# Side-chain swaps in a minibinder against a flavin reductase

An arginine, long and positively charged, sits at the end of a strand on the flavin reductase of an Actinomycetes bacterium. Beside it stretches a surface of strands rich in leucine and isoleucine, bordered by loops. This is the site faced by a helical minibinder of 82 residues.

Target sequence: MADLDFRALLGRWGTGVSVITAQSSEGPAGGTVNAFTALSLEPPLVLVCFDLSSRTLHAVRESERFAVNILSAAQQETSRLFATKRPQSDKFFETPHRLEHGAPVLDGSLAWLVCSLDSELRRGDHVIAIGQVLDGGYDEHADPLLYYRGSYLQPPMSKEN

Starting binder sequence: SEEDEDVERFLREQEPHIRKLAARIQDREFAAEALREAERLIEQTREAVRRGDDDGTVGLIIAIGALFNYMLRQYLAEEAQQ

The binder presents its first and third helices to the site, reaching from that arginine, Arg123, to the target's Leu41 loop. Every structure and outcome here is computed, with effects judged by comparing predicted interfaces, and nothing is measured. Each variant is made from the best design so far and compared with it.

## L21K

What happens when the binder's Leu21, in the first helix, becomes lysine?

The variant ranks lower than the starting design. Both side chains only graze the target's Leu41, but the binder's neighboring Lys20 loses its hydrogen bond to the backbone of the target's Glu42. A charge may suit this greasy spot less well than leucine, so the swap is dropped.

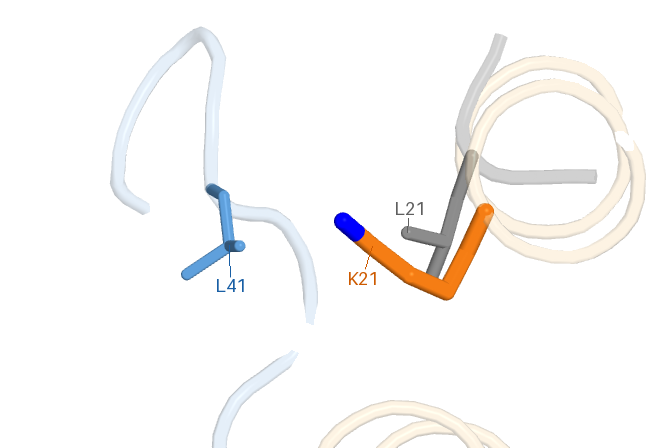
L21K beside the target's Leu41, with the old side chain in gray, the new one in orange and target residues in blue. In every panel, a dashed line is a polar contact in that particular model; the description keeps to bonds found in a majority of the models.

## D6S

How does serine fare in place of the binder's Asp6, early in the first helix?

It is predicted to impair binding, and Asp6 stays. Aspartate and serine make the same faint contact with the target's Glu120 and Leu121, so the contacts do not explain the result.

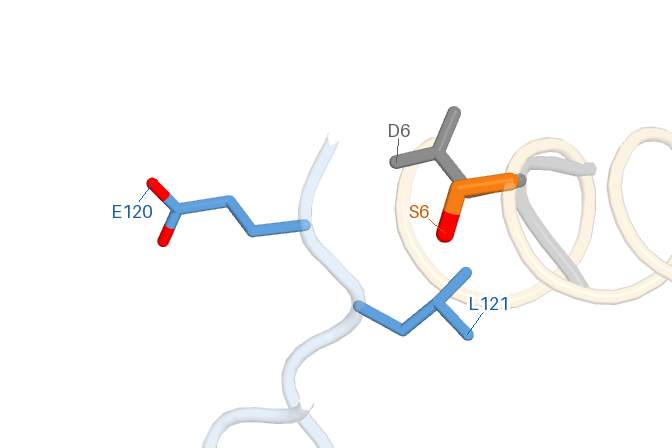
D6S near the target's Glu120 and Leu121.

## F68N

What comes of replacing the binder's Phe68, in the third helix, with asparagine?

The result is a poorer predicted binder. The phenylalanine ring lies against the target's Ala38, Leu39, Ser40 and Leu41. Asparagine hydrogen-bonds to the backbone of Ala38 and Leu39 but packs only against Leu39. The binder's His17 and Lys20 also lose their hydrogen bonds to the target's Ser40 and Glu42. The new polar contacts apparently cannot make up for a broad nonpolar cover, and Phe68 is retained.

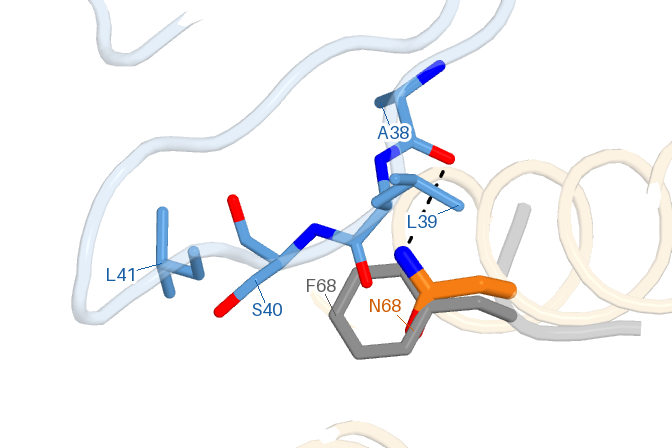
F68N alongside the target's Ala38, Leu39, Ser40 and Leu41.

## G65A

What does alanine do in place of the binder's Gly65, midway along the third helix?

This variant ranks lower and is set aside. Glycine's backbone hydrogen-bonds to the target's Thr37, whereas alanine merely brushes Thr37, Ala38, Leu39 and Leu47. Elsewhere, the binder's Glu13 comes close to the like charge of the target's Asp118. Alanine usually favors a helix, but here its methyl group may hinder a close approach to the strand.

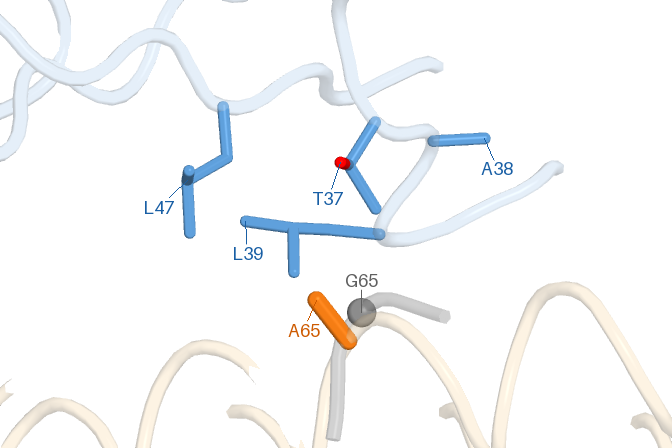
G65A facing the target's Thr37, Ala38, Leu39 and Leu47.

## V7M, I61L and F68N

What if the binder takes methionine for Val7, leucine for Ile61 and asparagine for Phe68 all at once?

The combination is predicted to impair binding severely. Beforehand, Val7 lightly touches the target's Leu121 and Arg123, Ile61 rests on Leu121 and Ile128, and Phe68 covers Ala38 through Leu41. Afterward, the binder has no reliable placement, so there are no new contacts to read. F68N is unfavorable alone, but the share of each swap in this larger fall is unknown. None is kept.

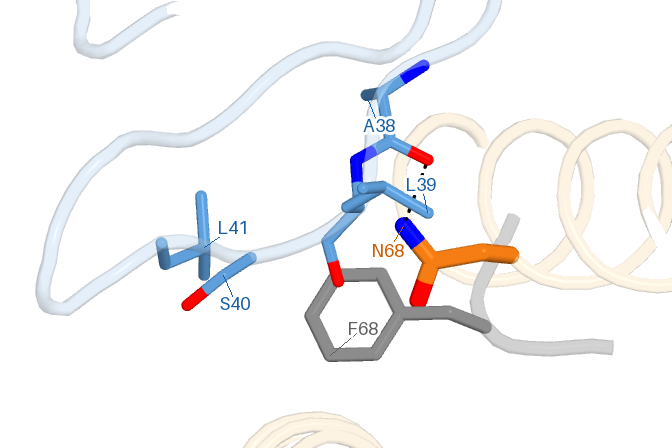
F68N, one of this variant's swaps, with the target's Ala38, Leu39, Ser40 and Leu41.

## I61W

How does the design respond to tryptophan at the binder's Ile61, in the third helix?

It becomes a far poorer predicted binder. Isoleucine nestles against the target's Leu121 and Ile128, while the tryptophan variant cannot be positioned on the target with confidence. Both residues are hydrophobic, so the likely trouble is a double ring too bulky for the space. Ile61 remains.

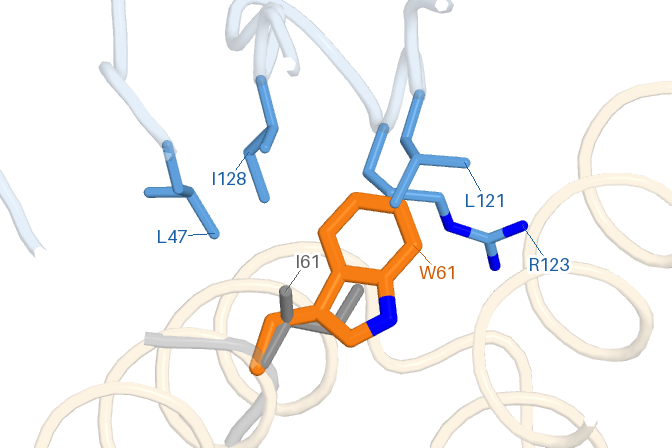
I61W laid onto the earlier design's pose, with the target's Leu47, Leu121, Arg123 and Ile128.

## D54T

What follows when the binder's Asp54, at the start of the third helix, becomes threonine?

The variant ranks lower. Aspartate forms a salt bridge with the target's Arg123 and packs against both it and Gly124. Threonine still leans on Arg123 but gives up the bridge and the Gly124 contact. This suggests that the negative charge matters, and Asp54 is kept.

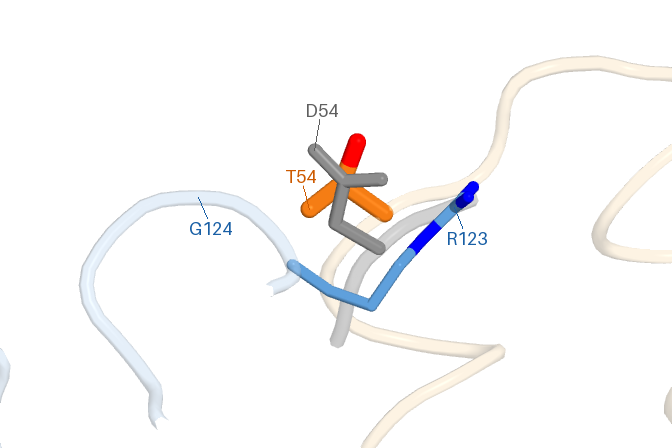
D54T next to the target's Arg123 and Gly124.

## N69S

What is the effect of serine in place of the binder's Asn69, in the third helix?

The swap is predicted to improve binding. Asparagine only skims the target's Thr37 and Ala38, whereas serine makes a hydrogen bond to the backbone of Ala38. Its short side chain probably puts the hydroxyl at a suitable distance from the strand. This variant becomes the best design so far.

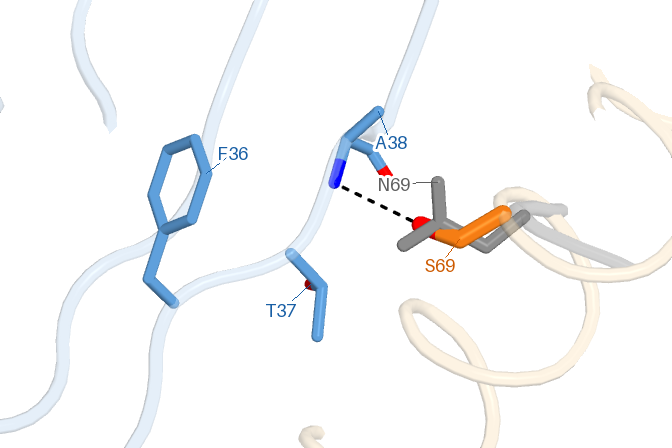
N69S opposite the target's Phe36, Thr37 and Ala38.

## A66R

With Ser69 in place, how does arginine do at the binder's Ala66, a helical turn away?

It gives a better predicted binder. Alanine has just a glancing contact with the target's Thr37, and arginine extends this to Asn34 and Ala35 in the adjoining loop. The longer reach may help, though such light contacts, with no salt bridge, are a thin explanation. The best design so far now carries N69S and A66R.

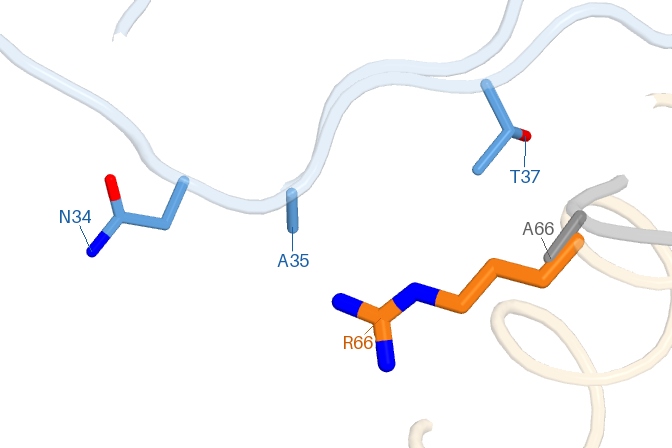
A66R near the target's Asn34, Ala35 and Thr37.

## D4G

What happens if the binder's Asp4, near the start of the first helix, becomes glycine?

Predicted binding is impaired, so the swap is discarded. Aspartate makes a salt bridge with the target's Arg123, which glycine hardly reaches. As with D54T, the missing charge pair is the likely cause, although glycine may also loosen the helix.

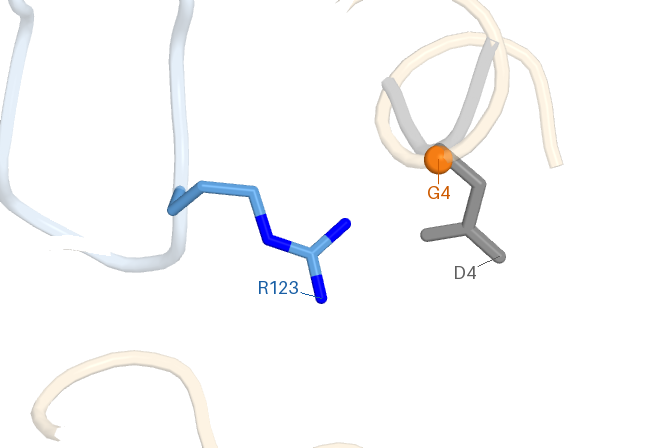
D4G beside the target's Arg123.

## R73T

How does threonine compare with the binder's Arg73, farther along the third helix?

The two designs rank about the same. Arginine grazes the target's Trp13 and Gly14, and threonine makes no consistent contact with the target. That fringe contact seems to contribute little. The best design so far keeps Arg73.

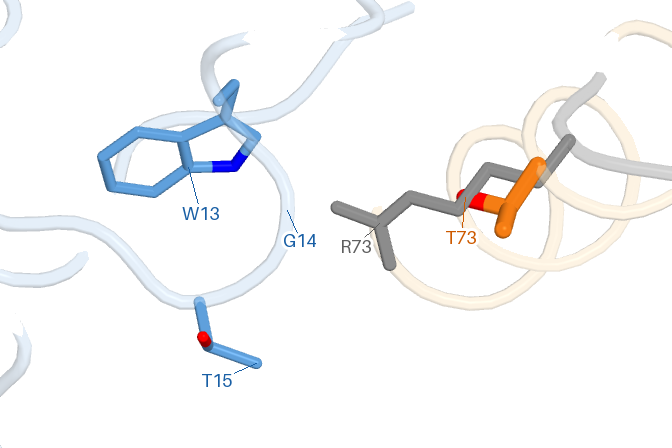
R73T with the target's Trp13, Gly14 and Thr15.

## E79D

What comes of shortening the binder's Glu79, near the end of the third helix, to aspartate?

Predicted binding is essentially unchanged, and the swap is not adopted. Glutamate forms a salt bridge with the target's Arg7, while the shorter aspartate makes only faint contact. Perhaps this outlying bridge is worth little because water competes for both charges.

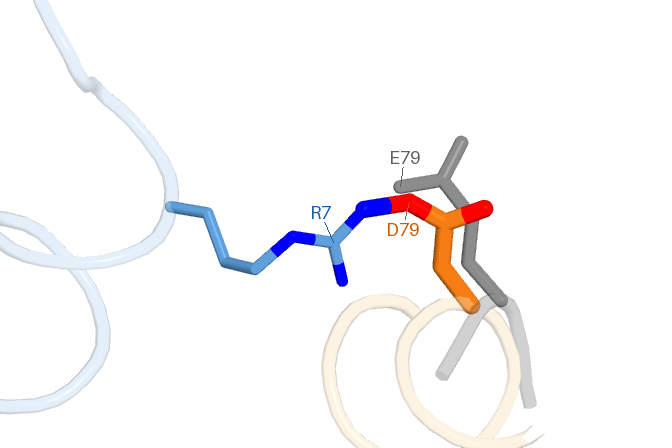
E79D near the target's Arg7.

## E3D

And what of aspartate in place of the binder's Glu3, at the start of the first helix?

The variant ranks roughly level with the best design so far. Glutamate lies against the target's Arg122, and aspartate lightly touches Arg122 and Arg123. Either supplies a negative charge near these arginines, so exact length may be unimportant. Glu3 stays.

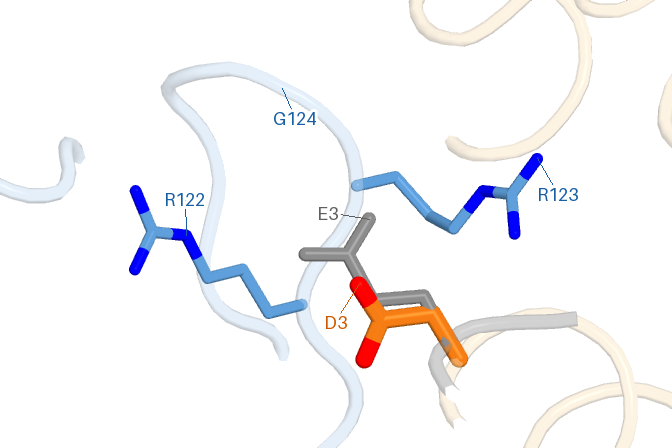
E3D beside the target's Arg122, Arg123 and Gly124.

## F10M, D55T and R73W

What results from changing the binder's Phe10 to methionine, Asp55 to threonine and Arg73 to tryptophan together?

The variant ranks far lower, and none of the swaps is carried forward. Phe10, in the first helix, spans the target's Leu39, Leu121 and Ile130, but methionine holds on to Leu121 alone. Threonine removes the binder's negative charge near the target's Asp125, and tryptophan settles against the target's Trp13. Those changes look helpful, which makes the lost phenylalanine packing a plausible cause, but no variant tests F10M by itself.

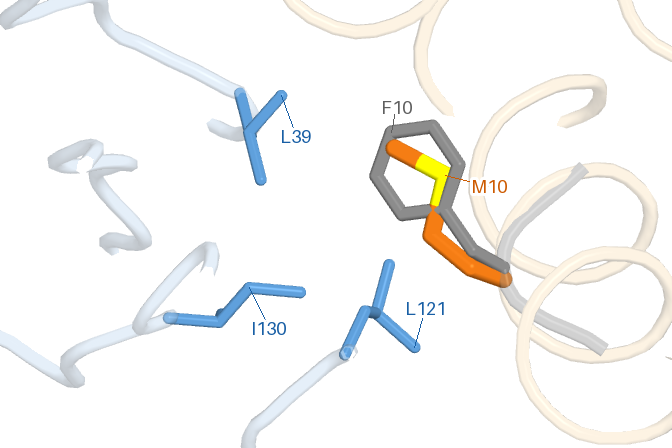
F10M facing the target's Leu39, Leu121 and Ile130.

## G65A alongside Arg66 and Ser69

How does alanine fare at the binder's Gly65 now that Arg66 and Ser69 are present?

It again makes a poorer predicted binder. Here glycine only brushes the target's Thr37, Ala38 and Leu39, while alanine packs against Thr37 and Leu47 and makes a backbone hydrogen bond to Thr37. The binder's Asp6 also gains packing on the target's Leu121, and its Ser69 a hydrogen bond to Thr37.

These richer contacts do not explain the outcome. Alanine ranks lower both with and without the backbone bond, so a tight fit between helix and strand is a more consistent inference than the loss of that bond. Gly65 is retained.

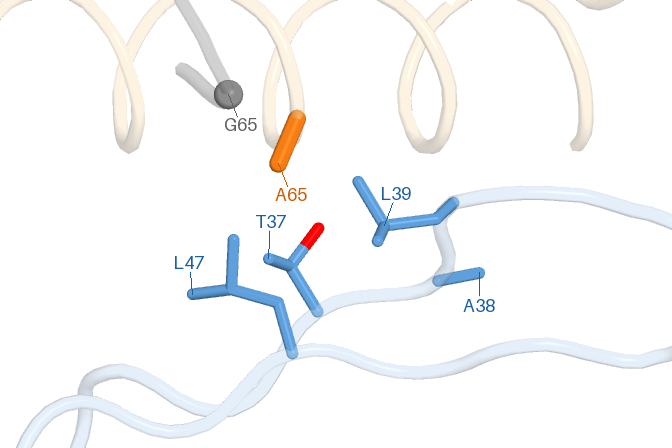
G65A in the design carrying Arg66 and Ser69, with the target's Thr37, Ala38, Leu39 and Leu47.

## V58Y, R73F and E79W

What if the binder's third helix takes tyrosine for Val58, phenylalanine for Arg73 and tryptophan for Glu79?

Together they are predicted to impair binding greatly. Valine sits against the target's Arg123 and His126, whereas tyrosine leaves Arg123 and meets Cys49, His126 and Ile128. Phe73 grazes the target's Leu10 instead of Trp13 and Gly14, and Trp79 cannot keep the salt bridge to the target's Arg7. Meanwhile, the binder's Ile61 gains packing on the target's Leu121, and its Asp55 no longer lies near the target's Asp125.

Positions 73 and 79 tolerate smaller residues, so crowding at 58 is one suspect, but the effects of the rings cannot be separated. All are dropped.

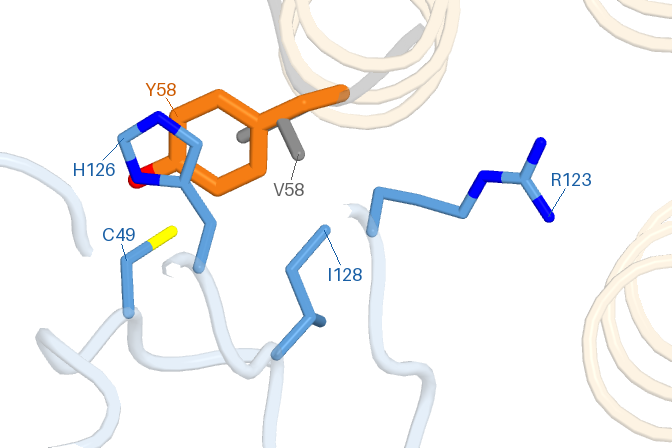
V58Y among the target's Cys49, Arg123, His126 and Ile128.

## H17R, I18H and Q74R

What happens when the binder's His17 becomes arginine, Ile18 histidine and Gln74 arginine?

The variant ranks higher and becomes the best design so far. At position 17, in the first helix, arginine keeps histidine's packing against the target's Ser40 but loses the hydrogen bond to it. Positions 18 and 74 make no lasting target contact before or after, and the binder's Val7 stops packing against the target's Arg123. The contacts do not account for the gain, and no single swap can be credited.

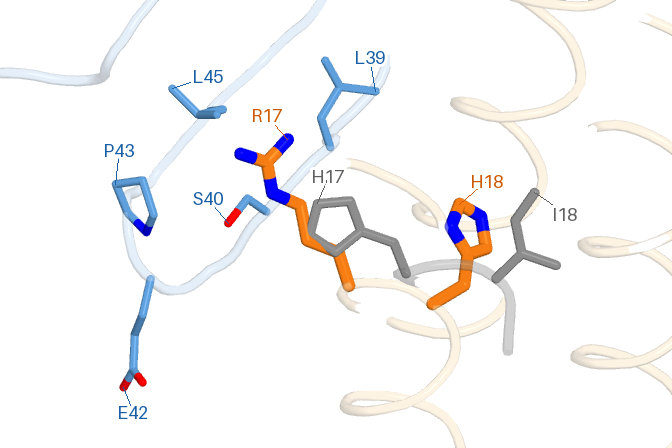
H17R and I18H near the target's Leu39, Ser40, Glu42, Pro43 and Leu45.

## The resulting design

Which design comes out best overall?

It is the one carrying H17R, I18H, A66R, N69S and Q74R. It is a far better predicted binder than the starting design, with a confidently modelled interface.

Final binder sequence: SEEDEDVERFLREQEPRHRKLAARIQDREFAAEALREAERLIEQTREAVRRGDDDGTVGLIIAIGRLFSYMLRRYLAEEAQQ

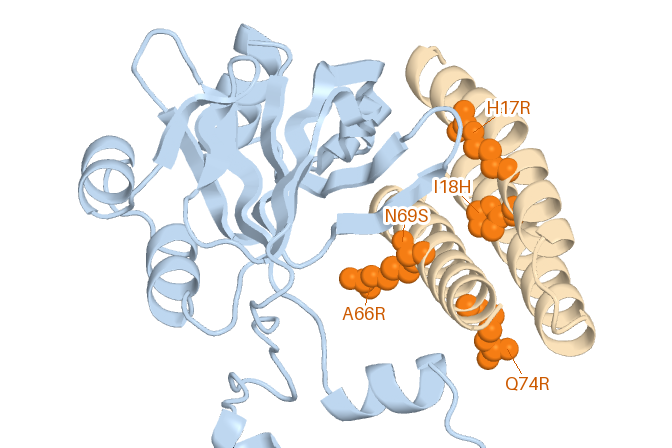
The whole final complex, with the target in pale blue, the binder in pale orange and the side chains that differ from the start as orange spheres.

## What does this target want from a binder?

The predictions favor a well-fitted hydrophobic center. The binder's Phe68 covers the target's Ala38 to Ser40, and its Ile61 fits against Leu121 and Ile128. Phe10, over the target's Leu39, Leu121 and Ile130, and Val58, against Arg123 and His126, also look worth keeping, though each is changed only in combination.

Around that center, they favor aspartates at binder positions 4 and 54 to pair with the target's Arg123. Along the target's Thr37 and Ala38, they prefer glycine at binder position 65, a small hydrogen-bonding serine at 69 and a long arginine at 66, which packs against Thr37 in the final model. Asp6, Leu21 and the group of Arg17, His18 and Arg74 are favored for less clear reasons, while positions 3, 73 and 79 tolerate the single swaps tried.

The predictions argue against tryptophan at 61, even a methyl group at 65, asparagine in place of the ring at 68, and removing either acid that pairs with the target's Arg123.